How can a nanobody grip a helical surface where charged groups, which are costly to strip of water, lie beside oily aromatic rings? This site on a HEPN domain-containing protein from the DPANN group poses that problem.

Target sequence: MITNKQILIFKKSSDTLYSAKDYTSATILYFKTLFAIQDILLLKKIGESPKDHTIRFRKLELHFPDLFQELDLEFDTYGDTYSKIIDKTTCERIKKIVENDINKYKIKE

Starting nanobody: QLQLVESGGGLVQAGGSMRLSCAASRNVRKYIMGWHRQAPGKQRELVAKIYNGSTDYADSVKGRFTISRDNTKNTVYLQMNSLKVEDTAVYYCAAEKKTLRISYWGQGTQVTVSS

The predicted pose of the binder on its target:
Amino acid sequence: MITNKQILIFKKSSDTLYSAKDYTSATILYFKTLFAIQDILLLKKIGESPKDHTIRFRKLELHFPDLFQELDLEFDTYGDTYSKIIDKTTCERIKKIVENDINKYKIKE
Amino acid sequence: QLQLVESGGGLVQAGGSMRLSCAASRNVRKYIMGWHRQAPGKQRELVAKIYNGSTDYADSVKGRFTISRDNTKNTVYLQMNSLKVEDTAVYYCAAEKKTLRISYWGQGTQVTVSS
């Protein structure tokens, strides 16, 4: 079961890669952090976490419109992490989304 | 759920023009937007699609139909010129996110081209 502690560990690892200027790896881990945030919030609200990206997309559409909008707009960027080098600007956009969601949903130990 | 509502269909004489509109209930800029049609007794076919400024058309409508979109209004258009009787069909708007195997469809609008 995913926890706030695990989310913050992912976030810290993402920030370490960002500071090392490995923007591709940092963006991958920022997305992992983002999905973990979404999954814990869905678990709390509806009693289950999604098993794949399609289910996550559908459940966010129903239950968390603001999170859904973020994912809907950035899912192509997530797909890019499998095949493309990610630049600093793109990484920082995803980093900011993660930071804003941690703050908005009070993800703390 | 994303809702798509078509408008602008009706009766038009052959050689005429008609513009279809598809209003989306939320931002669709990251979706492949398309127009499909189904004539009586035929399978539904792709007419036109647009994604990220790139367009594609069925051979039967090239040079006569133009798909466009206005992302500020969440609306997709199909401009149909030089209409032929064989263009008679129900026209459906579709929004697709293929990497997730997700599709949304409107209820359709009838276009009838009379000679």
């Amino acid at each position: 079961m995913i926890t706030n502690k695990q989310i913050l560990i992912f976030k810290k690892s993402s920030d370490t890669l960002y500071s090392a200027k490995d923007y591709t790896s940092a963006t991958i881990l920022y997305f992992k952090t983002l999905f973990a945030i979404q999954d814990i919030l869905l678990l709390k609200k509806i009693g289950e976490s999604p098993k794949d990206h399609t289910i996550r997309f559908r459940k966010l559409e129903l239950h968390f419109p603001d999170l859904f909008q973020e994912l809907d707009l950035e899912f192509d960027t997530y797909g890019d992490t499998y095949s493309k080098i990610i630049d600093k600007t793109t990484c920082e956009r995803i980093k900011k989304i993660v930071e804003n969601d941690i703050n908005k949903y009070k993800i703390k130990e | 759920q994303l809702q798509l509502v078509e408008s602008g269909g009706g009766l038009v004489q052959a050689g005429g023009s008609m513009r279809l509109s598809c209003a989306a209930s939320r931002n669709v800029r990251k979706y492949i937007m398309g127009w499909h049609r189904q004539a009586p007794g035929k399978q539904r076919e792709l007419v036109a699609k647009i994604y990220n400024g790139s367009t594609d058309y069925a051979d039967s409508v090239k040079g006569r139909f133009t798909i466009s979109r206005d992302n500020t209004k969440n609306t997709v258009y199909l401009q149909m010129n030089s209409l032929k009787v064989e263009d008679t069909a129900v026209y459906y708007c579709a929004a697709e996110k293929k990497t997730l195997r997700i599709s949304y469809w409107g209820q359709g609008t009838q276009v009838t081209v009379s000679s």

All structures and binding effects here are computed, not measured. Numbering is sequential along each chain and follows no antibody scheme. Mutations always belong to the binder, whose starting sequence is the first running best.

## Variant 1

What do R29I in CDR1 and K97A and T99Y in CDR3 do?

Prediction: The modelled interaction gets much weaker, with no reliable pose. Alanine cannot replace binder Lys97's salt bridge to target Asp72 and offers less surface to Phe57. That plausibly matters more than changing binder Arg29 and Thr99, which only graze the target.

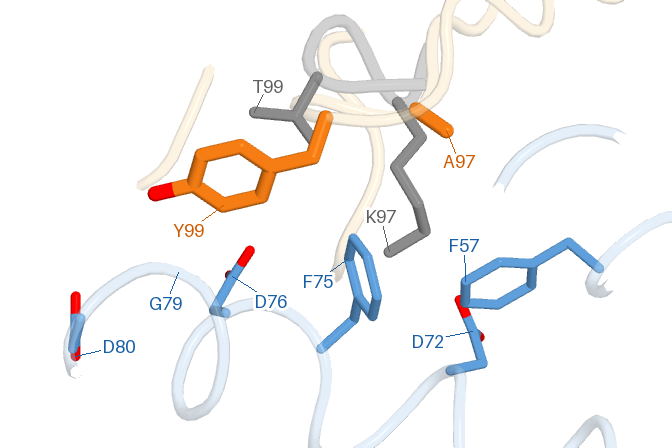
T99Y and K97A near target Phe57, Asp72 and Phe75, with old side chains gray, new ones orange and target residues blue. Only one of the repeated predictions is pictured each time, with dashes for its possible hydrogen bonds; the description keeps to bonds found in a majority of the models.

## Variant 2

How does R26G in CDR1 fare with L100Y in CDR3?

Prediction: This is a far poorer predicted binder, with uncertain placement. Glycine removes the side chain that pairs with target Glu61 and Asp72 and rests against Phe68. Tyrosine may also crowd leucine's place against target His53, Phe57 and Phe75.

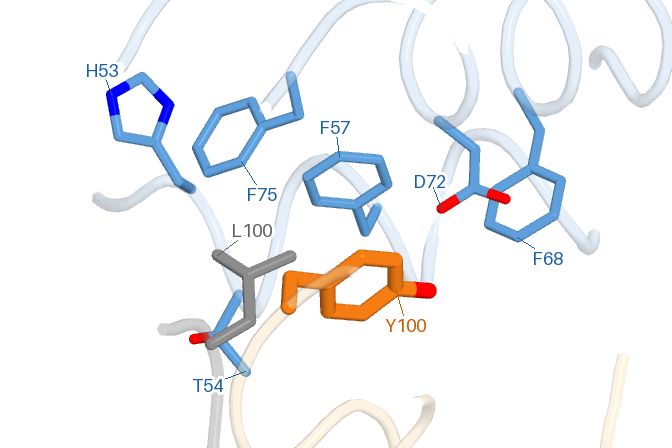
L100Y beside target His53, Phe57 and Phe75.

## Variant 3

What about R26N and L100V at the same positions?

Prediction: Predicted binding is much weaker, and no dependable pose emerges. Neutral asparagine cannot form binder Arg26's salt bridges, and valine may be too short to reach the target's aromatic rings.

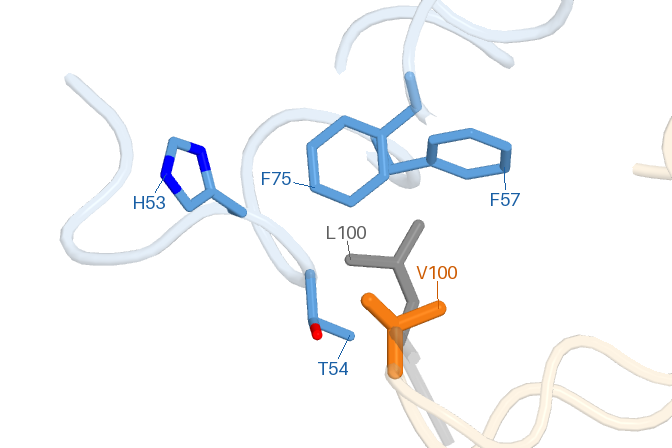
L100V, overlaid on the earlier pose, near target His53, Phe57 and Phe75.

## Variant 4

What happens when Y31F in CDR1 accompanies L100Y?

Prediction: The pair is predicted to be very harmful, leaving the pose unresolved. Phenylalanine lacks the hydroxyl with which binder Tyr31 presumably hydrogen-bonds to target Asp72, although extra bulk at binder position 100 could equally be responsible.

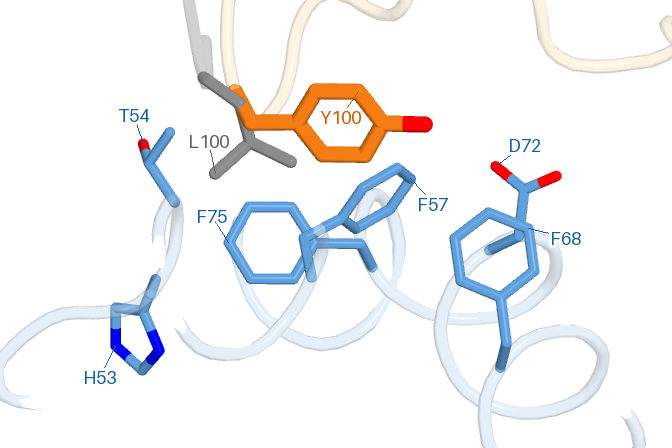
L100Y, overlaid on the earlier pose, near target Phe57, Phe68 and Phe75.

## Variant 5

How do K30T in CDR1 and K97R in CDR3 affect binding?

Prediction: The modelled interaction gets far weaker and has no trustworthy geometry. Threonine shortens a side chain lying against target Leu73. Arginine keeps the charge that pairs with target Asp72, but its broader tip may fit differently.

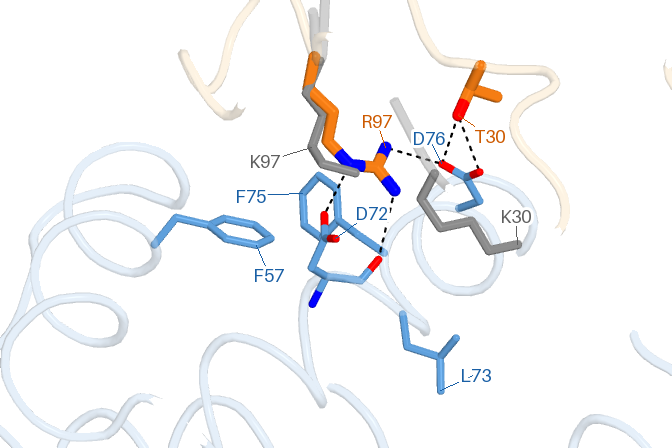
K97R and K30T near target Phe57, Asp72 and Leu73.

## Variant 6

What follows from Y31D in CDR1 and Y51L in CDR2?

Prediction: This is a better predicted binder and becomes the running best. The contacts explain it poorly: hydrogen bonds to target Asp72 and Asp76 vanish, binder Asp31 puts like charge near Asp72, and binder Arg26 loses its bridge there. Binder Lys30 may compensate by settling against target Asp72 and pairing with Asp76.

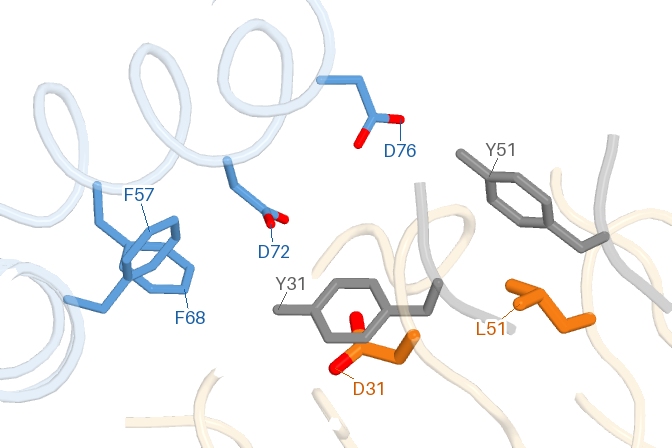
Y31D and Y51L near target Asp72 and Asp76.

## Variant 7

On this background, what do K30T and T99Y do?

Prediction: Predicted binding is far weaker, without a credible pose. Threonine forfeits binder Lys30's new salt bridge to target Asp76, which this design may depend on. Binder Thr99 has no stable contact to lose.

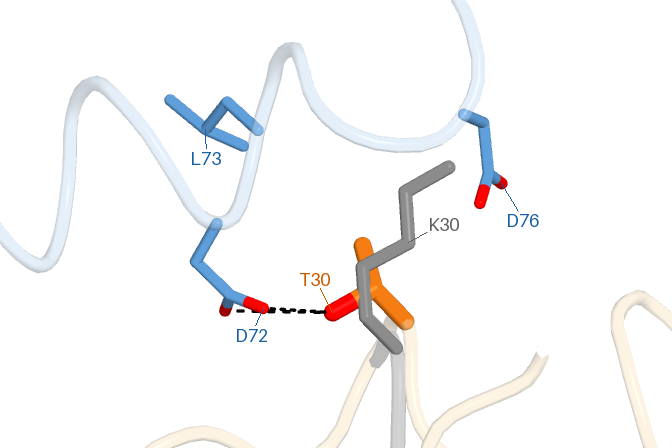
K30T beside target Asp72, Leu73 and Asp76.

## Variant 8

How does R26N combine with R101W and Y104R in CDR3?

Prediction: Together they are predicted to be very harmful, and placement becomes uncertain. Binder Arg26 and Tyr104 both engage target Glu61, by salt bridge and hydrogen bond respectively, so replacing both may loosen that region. Binder Arg101 only brushes target Arg58.

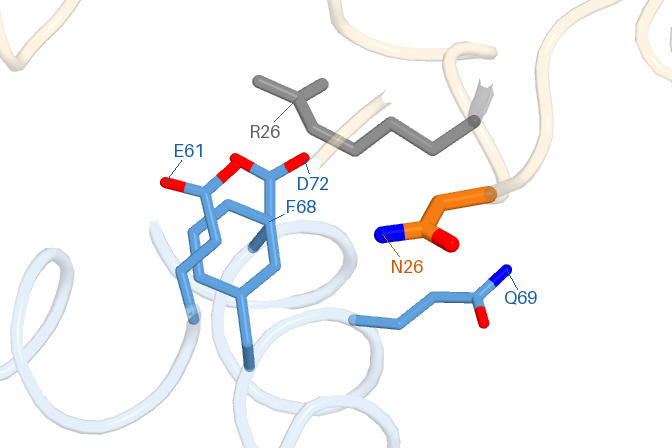
R26N near target Glu61, Phe68 and Asp72.

## Variant 9

What is the effect of K97N and R101D in CDR3?

Prediction: The result is a much poorer predicted binder with no clear pose. Binder Lys97's salt bridge to target Asp72 becomes impossible, and a more negative loop probably suits this largely acidic site badly.

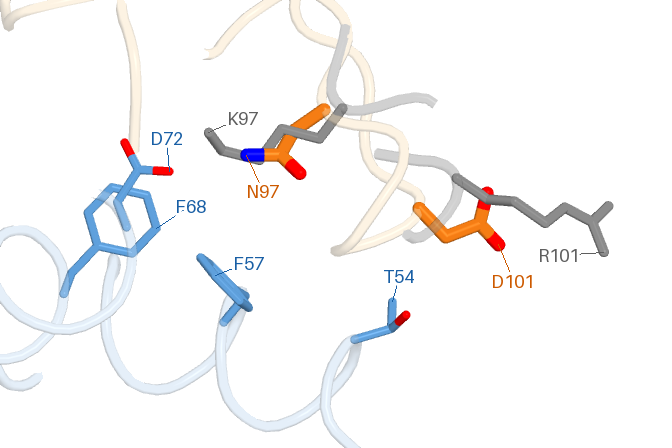
R101D and K97N, overlaid on the earlier pose, near target Thr54, Phe57 and Asp72.

## Variant 10

What happens with D31Y in CDR1 and T99Y in CDR3?

Prediction: The modelled interaction gets stronger, and both mutations enter the running best. Binder Tyr31 replaces a like charge near target Asp72 with packing and a hydrogen bond, while binder Arg26 regains its bridge there. Binder Tyr99 lies across target Phe75, Asp76 and Gly79 and hydrogen-bonds to Asp80. These gains apparently outweigh losses such as binder Leu100's backbone hydrogen bond to target Thr54.

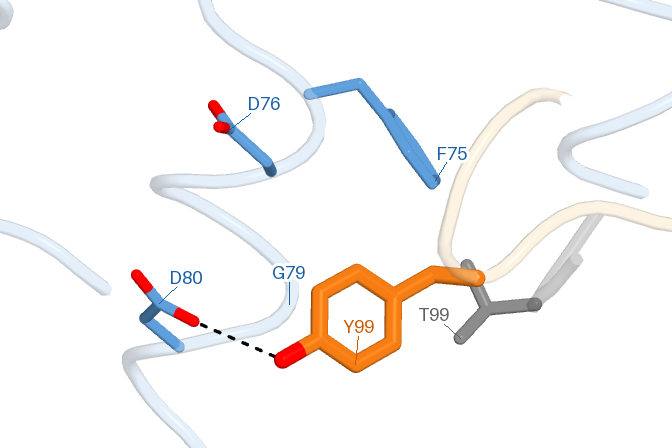
T99Y near target Phe75, Asp76, Gly79 and Asp80, with the old binder overlaid on the new pose.

## Variant 11

How do K30E and Y31E in CDR1 fare?

Prediction: Predicted binding is much weaker, and the pose is unreliable. Glutamates replace a salt bridge partner of target Asp76 and a hydrogen bond partner of Asp72, probably turning attraction into repulsion.

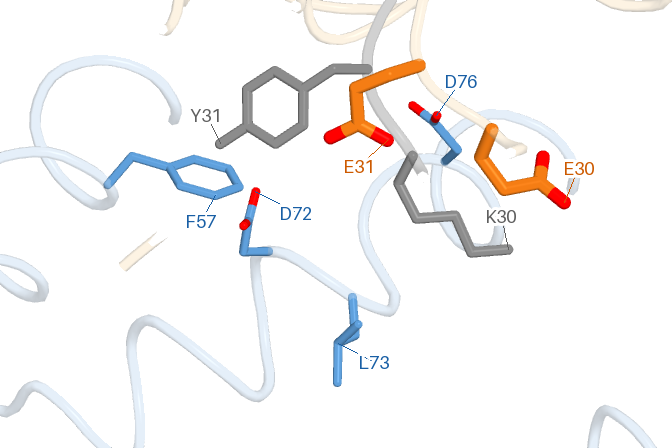
K30E and Y31E near target Asp72, Leu73 and Asp76.

## Variant 12

What does K30T do alongside L51Y and N52K in CDR2?

Prediction: The combination is predicted to be helpful and becomes the running best. Binder Thr30 gives up lysine's salt bridge but still touches target Leu73 and Asp76, and it hydrogen-bonds to Asp72's backbone. From previously disengaged positions, binder Tyr51 hydrogen-bonds to target Asp76 and binder Lys52 pairs with its charge. This replacement bridge may explain why K30T is tolerated here.

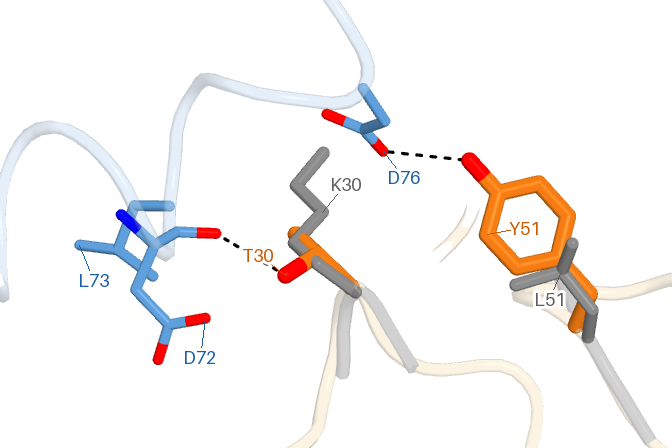
K30T and L51Y near target Asp72, Leu73 and Asp76.

## Variant 13

What follows from K98T and Y99F in CDR3?

Prediction: The modelled interaction gets far weaker. Binder Phe99 still covers target Phe75 and Gly79 but loses the Asp80 hydrogen bond and Asp76 packing, suggesting that the hydroxyl matters. Binder Lys98 only skims those target aspartates, yet losing its charge may contribute.

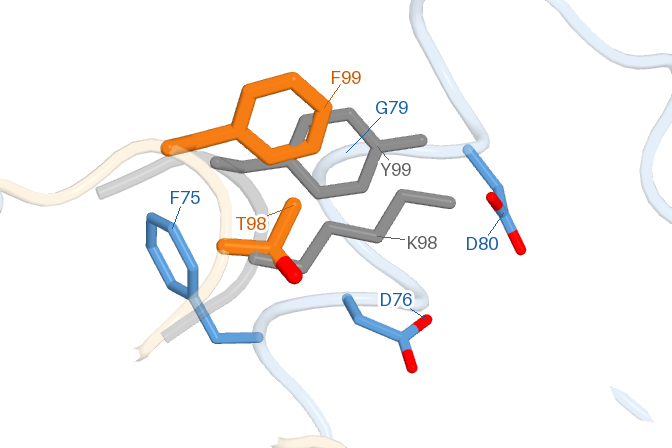
Y99F and K98T near target Phe75, Asp76 and Asp80.

## Variant 14

How does T30V in CDR1 combine with K98R in CDR3?

Prediction: This is a poorer predicted binder. Valine, lacking threonine's hydroxyl, loses the hydrogen bond to target Asp72's backbone. Its contact with target Asp76 also goes, as does binder Lys52's bridge. Binder Arg98 gains a salt bridge to target Asp80 but approaches the target's positive Lys84, perhaps cancelling the benefit.

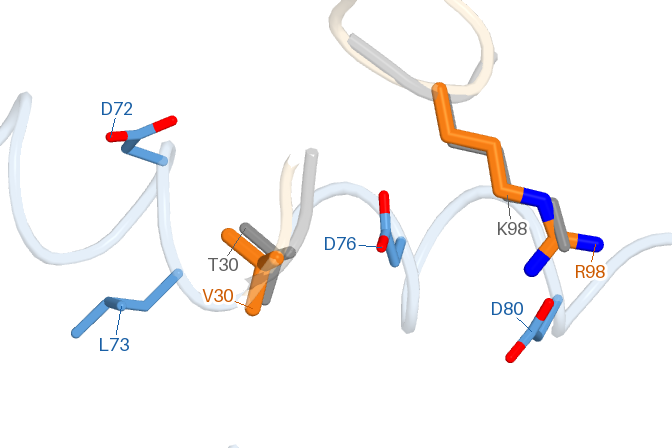
T30V and K98R near target Asp72, Asp76 and Asp80.

## Variant 15

What do Y31I in CDR1 and Y99F in CDR3 do?

Prediction: They are predicted to be very harmful, with no convincing pose. Both replacements offer oily surface without a hydroxyl, so lost hydrogen bonds to target Asp72 and Asp80 are a likely cause.

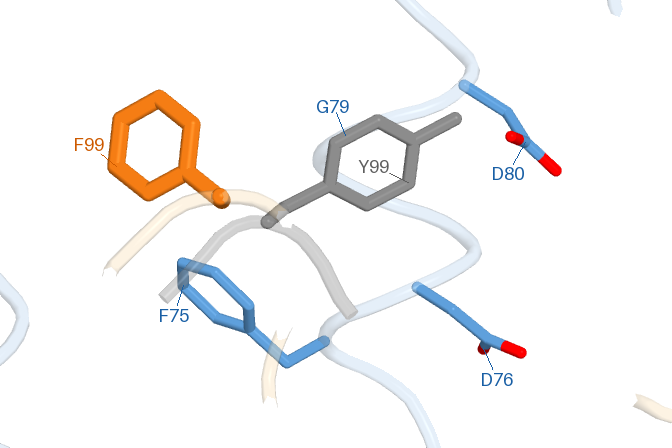
Y99F, overlaid on the earlier pose, near target Phe75, Gly79 and Asp80.

## Variant 16

What is the effect of Y31N in CDR1 with K97R in CDR3?

Prediction: Predicted binding is weaker. Binder Arg97 keeps the salt bridge to target Asp72 and adds one to Asp76. However, binder Asn31 loses tyrosine's hold on target Asp72, and binder Lys52 loses its bridge, apparently outweighing the gain.

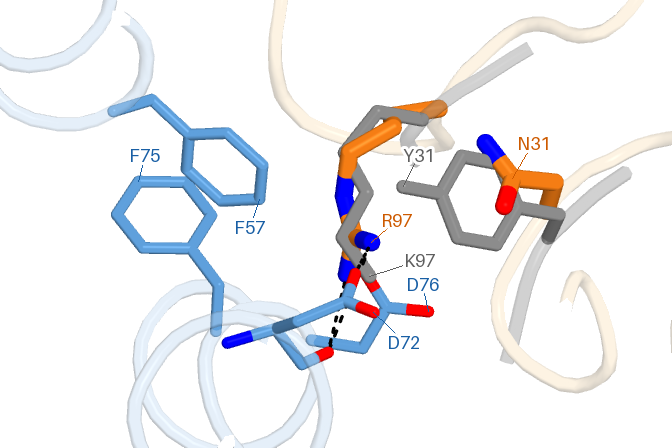
K97R and Y31N near target Phe57, Asp72 and Asp76.

## The overall best

Variant 12 ranks highest. It differs from the start by K30T, N52K and T99Y and is a far better predicted binder, with a moderately confident interface.

Final sequence: QLQLVESGGGLVQAGGSMRLSCAASRNVRTYIMGWHRQAPGKQRELVAKIYKGSTDYADSVKGRFTISRDNTKNTVYLQMNSLKVEDTAVYYCAAEKKYLRISYWGQGTQVTVSS

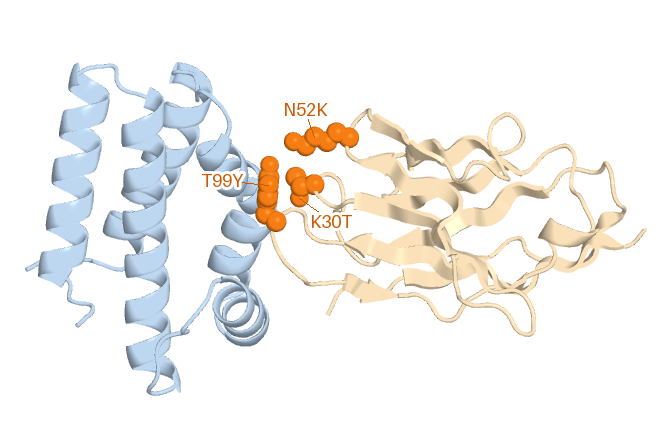
The final complex, with the target pale blue, the binder pale orange and side chains that differ from the start as orange spheres.

## What this target wants

Every variant combines mutations, so individual preferences are inferences. The predictions favor positive charges and hydrogen bond donors around the target's acids: binder Arg26 for Glu61 and Asp72, binder Lys97 and Tyr31 for Asp72, and binder Tyr51 and Lys52 for Asp76. Binder Thr30 is favored only with that CDR2 support.

Against the target's aromatic patch, they favor the binder's aliphatic Leu100 and Ile102 near target Phe57, and binder Tyr99, whose ring covers target Phe75 while its hydroxyl reaches Asp80.

They disfavor shortening binder Arg26, replacing Lys97, resizing Leu100 or removing the hydroxyl of Thr30 or Tyr99. Added acidic residues generally fare badly, although the variant carrying Asp31 shows that context can override this. An extra salt bridge brings no assured gain when neighboring contacts are lost.